A nanobody against a class GN sortase

Let us begin with a glutamate. It sat on a strand of our target, a class GN sortase from Gammaproteobacteria, at a site that also took in arginines, a helix and glycine-containing loops. All structures and binding effects here were computed rather than measured, and they may be mistaken.

The target: MKKPLRENRKPRLWGGMILGIAMGVAAWQFSQGQEVYIQAWLAHGLLHTAWVRTQASGHHVKPWPGANTWPLARLSVPHLNVDQIVLARAGEGMSAFALGHSDSSVLPGELGNSVLNAPHRDTFFSFLKRLKEGDTLVLESLGSGRWHYQVSLVRVVYRTETYWVQPSLNRRLTLVSCYPCTEGEDGRRFIVIAEEIERMA

The starting nanobody: QVQLQESGGGLVQPGGSLRLSCAASGFPFDDYYISWVRQAPGEGREWVSTINWDGSEKYYADSVKGRFTIARDNVKNTLYLLMDSLKSDDTAVYYCARLVHGRPGAYYWGQGTQVTVSS

Numbering runs sequentially along each chain, with no antibody scheme. That glutamate was target E140, and the binder met it with Y33 of CDR1 and W53 of CDR2. CDR1 also lay along target residues S144 to R146, while CDR3 reached the end of the helix and the nearby loops. Each variant was built on, and compared with, the best design so far.

1. Here was the call for Y33A: predicted binding was sharply down. The binder's tyrosine had rested against target Q55 and E140 and hydrogen bonded to R74 and E140. With alanine, no reliable bound arrangement emerged, probably because a methyl group could replace neither the ring's surface nor its polar tip.

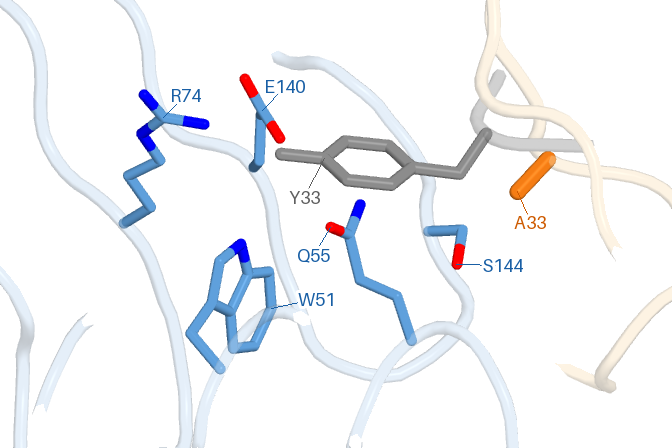
Y33A with target Q55, R74 and E140; in close-ups the old side chain is gray, the new one orange and target residues blue. Each close-up shows one of several predicted models, with close polar atoms joined by dashes; some don't hold up in repeat predictions, and the text doesn't count them.

2. Y33S+W53Y rendered the binder far less sticky toward the target in the prediction. Both original rings had touched and hydrogen bonded to target E140, and the variant could not be placed with confidence. Shrinking position 33 may have been enough, as with alanine, but the mutations were not separated.

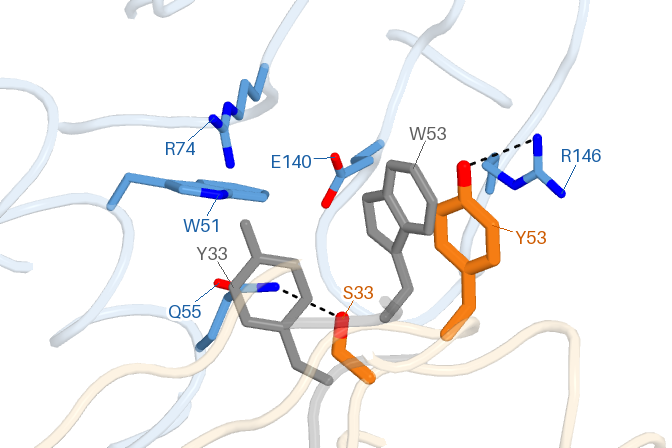
Y33S+W53Y with target Q55, R74, E140 and R146.

3. The Y59M variant, in CDR2, showed essentially unchanged predicted binding. Tyrosine had leaned on V52 of the target helix, and methionine reached T49 and R53 as well. Losses elsewhere, including the hydrogen bond from binder R98 to the target G143 backbone, may have offset that wider reach. Tyrosine stayed.

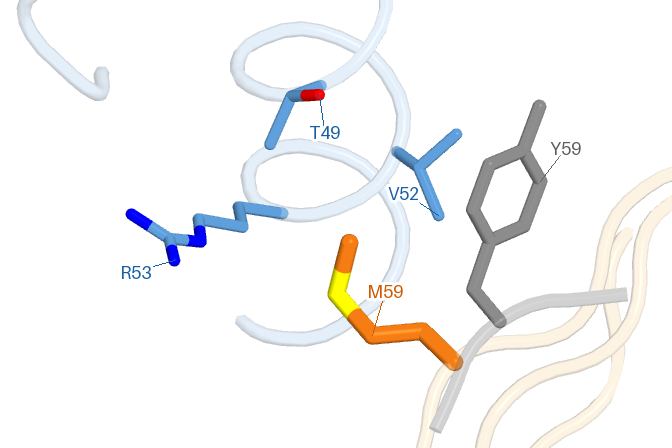
Y59M with target T49, V52 and R53.

4. After W53Q, the binder was predicted to hold the target more loosely than the best design so far did. Glutamine still hydrogen bonded to target E140 and lay against R146, but it lost tryptophan's packing against E140. This suggested that the broad ring supplied something beyond its hydrogen bond.

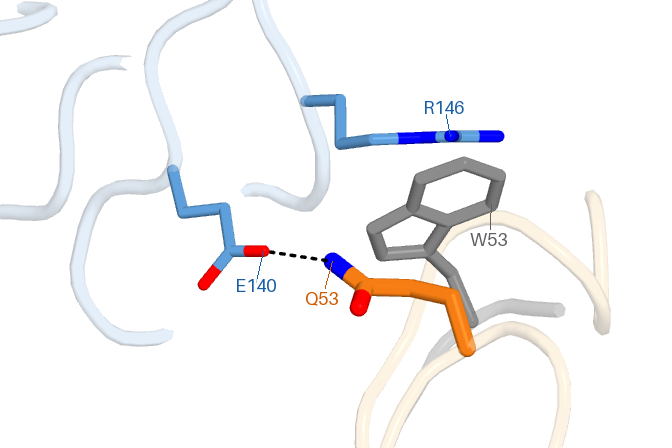
W53Q with target E140 and R146.

5. For D31L+Y59H, predicted affinity was severely compromised. Binder D31, in CDR1, had joined target R146 through a salt bridge and a hydrogen bond between backbones, while binder Y59 had covered target V52. The variant gave no trustworthy complex, so the damage could not be assigned to either mutation.

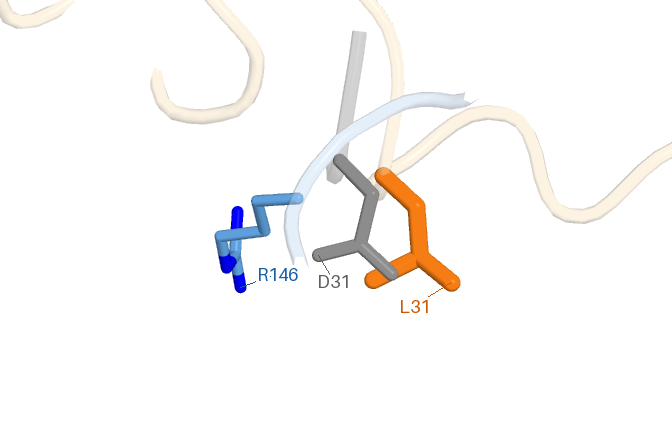
D31L with target R146.

6. The call for G105N, in CDR3, was that computed binding went down. Glycine had made a backbone hydrogen bond with target G58. Asparagine instead touched and hydrogen bonded to target H59, and binder H101 gained a bond to the target L142 backbone. The close backbone pairing that glycine allowed was apparently worth more.

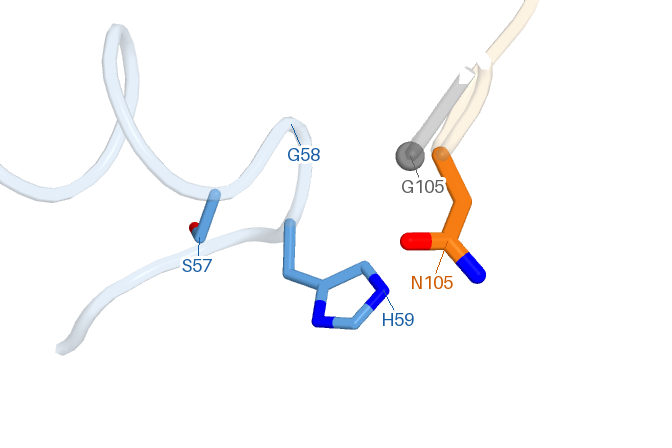
G105N with target S57, G58 and H59.

7. Y32F+Y33W made the modelled binder stickier toward the target. Binder F32 lay on target S144 and G145, as tyrosine had. Binder W33 gave up the hydrogen bond to target R74, kept the contacts with Q55 and E140, and reached V52. The larger ring plausibly fitted the helix better, although neither mutation was tested alone. Both were carried forward.

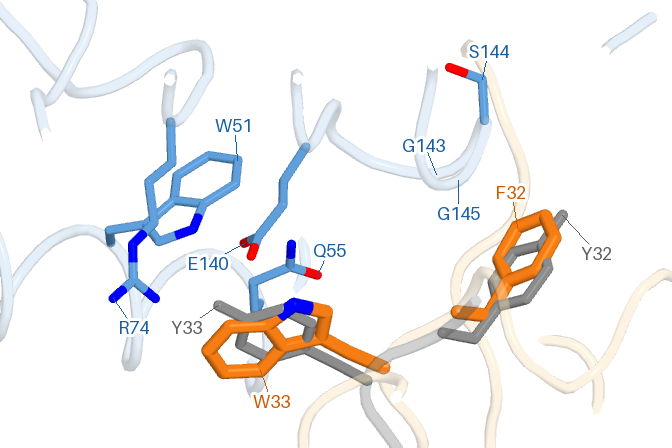
Y32F+Y33W with target Q55, R74, E140, S144 and G145.

8. The D31I+E57R variant showed much poorer predicted binding. Binder D31 and E57 had formed salt bridges with target R146 and R74, respectively, and now no dependable binding position was found. Arginine in CDR2 might have suited nearby target D83, but it could also have repelled R74. Each mutation's share remained unknown.

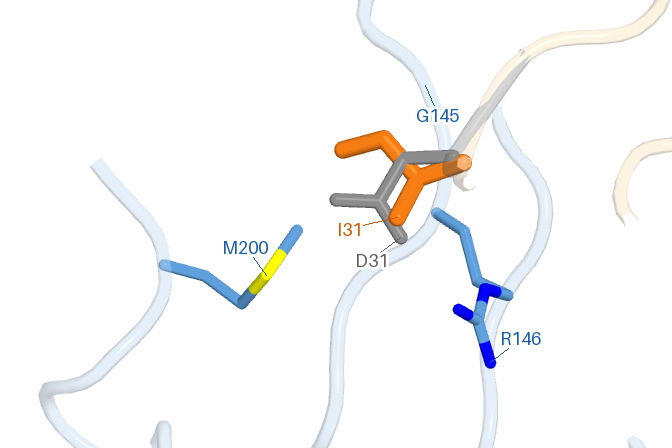
D31I laid onto the earlier design's pose, with target G145, R146 and M200.

9. After L99T+V100H, in CDR3, the binder was expected to hold on about as tightly as the best design so far. Threonine kept leucine's contact with target L142 but lost Q55 and G58, and binder position 100 only grazed target G143 either way. Leucine's extra reach seemed dispensable in this pairing, which was not kept.

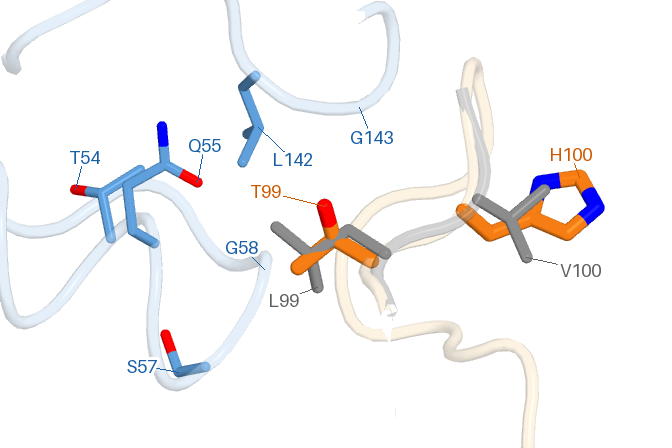
L99T+V100H with target Q55, G58, L142 and G143.

10. For S56K, in CDR2, predicted affinity was improved. Neither serine nor lysine made a lasting contact with the target, so the contacts did not explain the gain. The lysine joined F32 and W33 in the best design so far.

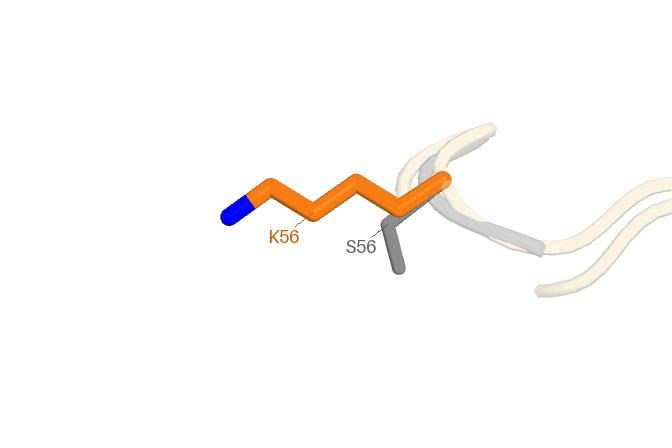
S56K, with no target residue near enough to draw.

11. Here was the call for Y107S, in CDR3: predicted binding was far down. Tyrosine had rested on target S57 and hydrogen bonded to the backbone of A56 and S57. Serine made no stable contact, and the binder shifted, its W33 leaving target V52 and meeting S144, and its W53 losing the bond to target E140. The ring had probably braced the binder against the helix end.

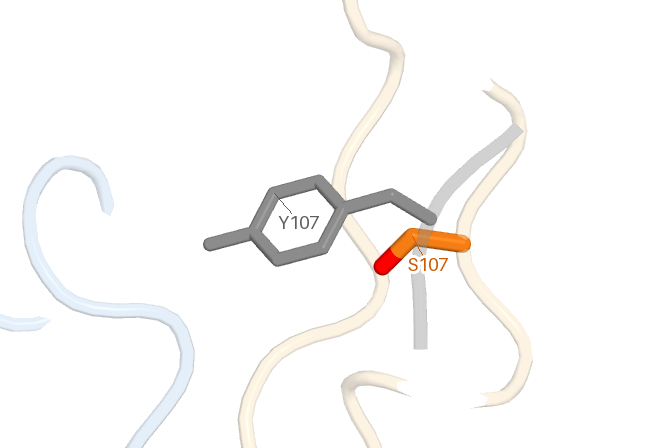
Y107S, with the old binder laid onto the new pose and no target residue near enough to draw.

12. W53Y+Y107G left the modelled binder much less sticky. Binder Y53 still lay against target E140 and R146 but lacked tryptophan's hydrogen bond, and G107 had no lasting hold on the target. The binder moved, and its W33 lost its packing against target E140. Removing the ring at 107 may again have mattered, though either mutation could have contributed.

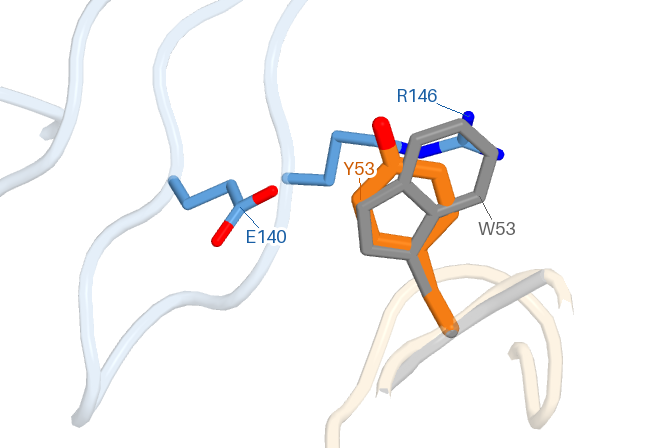
W53Y with target E140 and R146.

13. The D31Y variant showed about the same predicted binding. By now, binder D31 had salt bridges to target R146 and R199. Tyrosine lost these but kept the backbone bond to R146 and lay against both arginines, while binder D30 picked up a salt bridge to R146. That neighbouring acid may have compensated. Aspartate stayed.

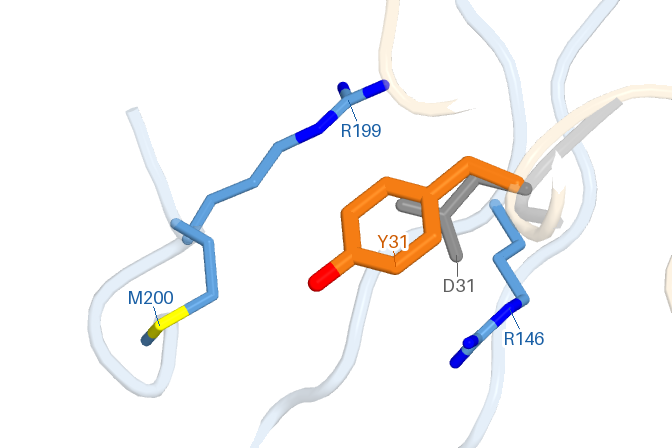
D31Y with target R146, R199 and M200.

14. After Y107F, the binder was predicted to grip more tightly than the best design so far. Removing the hydroxyl cost the hydrogen bonds to the target backbone at A56 and S57, yet the ring stayed on S57, and binder D30 gained a salt bridge with target R199. The ring therefore seemed to be the useful part of the tyrosine. Phenylalanine was carried forward.

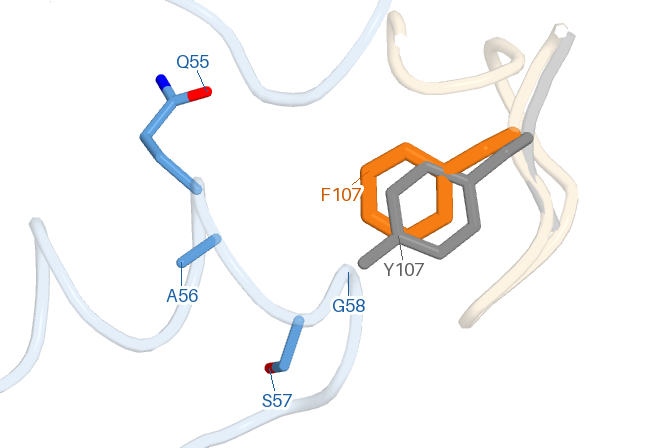
Y107F with target Q55, A56, S57 and G58.

15. For F107N, computed affinity was heavily compromised. Asparagine did not keep the ring's contact with target S57, and the binder slid, its W33 meeting target S144 and its L99 leaving target Q55 and G58. As with serine, a smaller polar side chain seemed unable to hold this edge in place.

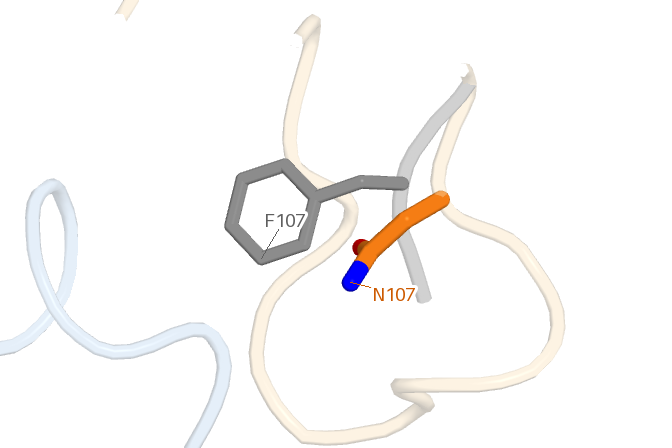
F107N, with the old binder laid onto the new pose and no target residue within drawing range.

16. The call for A106S, in CDR3, was that predicted binding stayed flat. Neither residue engaged the target consistently, so the added hydroxyl presumably had no partner there. Alanine was retained.

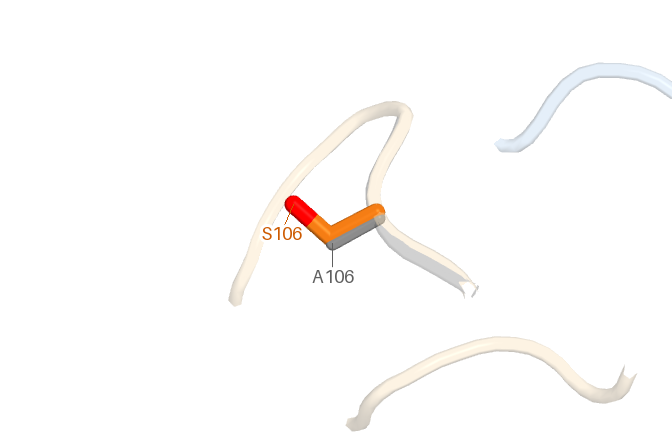
A106S, with no target residue close enough to show.

17. D30I, in CDR1, left the modelled binder about as sticky as before. Aspartate had offered a backbone hydrogen bond to target R146 and a salt bridge to R199, whereas isoleucine only brushed R146. Those polar contacts apparently added little, which also cast doubt on that salt bridge as the reason for the Y107F gain. The mutation was not kept.

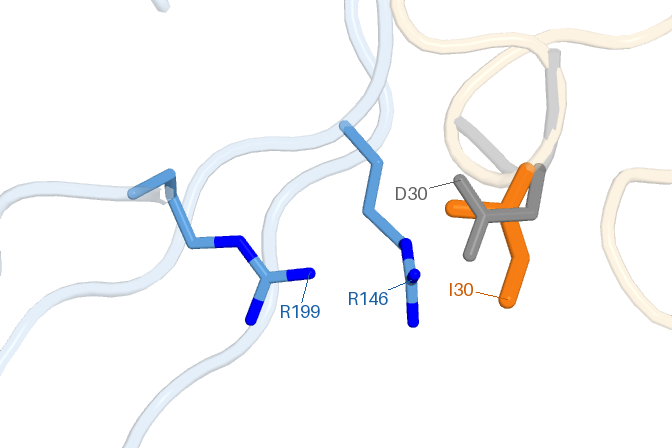
D30I with target R146 and R199.

18. The F32S+W33T variant showed far poorer predicted binding. Binder F32 had covered target S144 and G145, while binder W33 had nestled among target W51, V52, Q55 and E140, hydrogen bonding to the glutamate. No convincing complex formed with the small polar replacements. This fitted the earlier losses on shrinking position 33, though position 32 may have shared the blame.

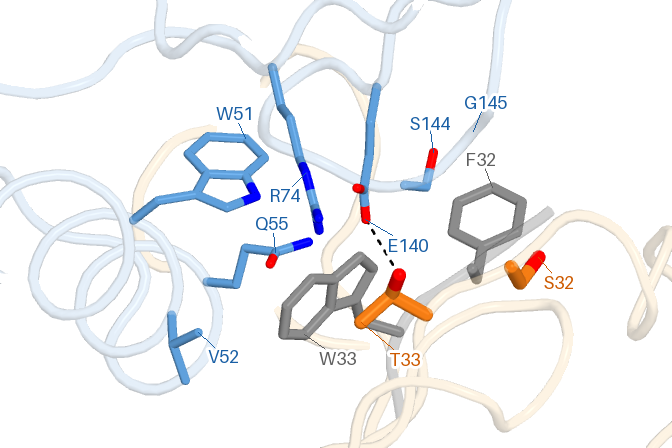
F32S+W33T with target W51, V52, Q55, E140, S144 and G145.

The best design overall carried Y32F+Y33W+S56K+Y107F. It was predicted to bind far better than the start, and its interface was modelled with confidence.

Its sequence: QVQLQESGGGLVQPGGSLRLSCAASGFPFDDFWISWVRQAPGEGREWVSTINWDGKEKYYADSVKGRFTIARDNVKNTLYLLMDSLKSDDTAVYYCARLVHGRPGAFYWGQGTQVTVSS

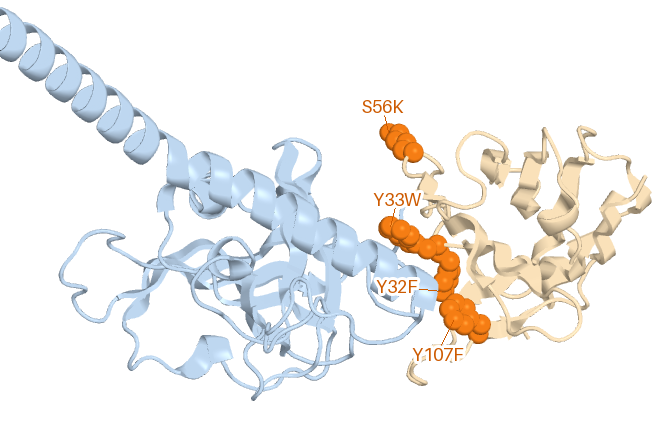
The whole final complex, with the target pale blue, the binder pale orange and side chains that differ from the start as orange spheres.

So what did this target want from a binder? Above all, the predictions favored aromatic rings at binder positions 33, 53 and 107. Tryptophan suited 33 and 53, where it could both press against target E140 and donate a hydrogen bond to it, with binder F32 alongside on the target loop. At binder 107, phenylalanine against target S57 did best. The predictions also favored glycine at binder 105, paired with the target backbone, and lysine at binder 56, for no evident structural reason.

Binder positions 30, 31, 59, 99, 100 and 106 each tolerated a substitution without gain. The predictions argued against small side chains at 33 or 107, glutamine at 53 and asparagine at 105. They also disfavored an aliphatic residue at 31 combined with histidine at 59 or arginine at 57, so the cautious choice was to keep binder D31 and E57 facing the target's arginines.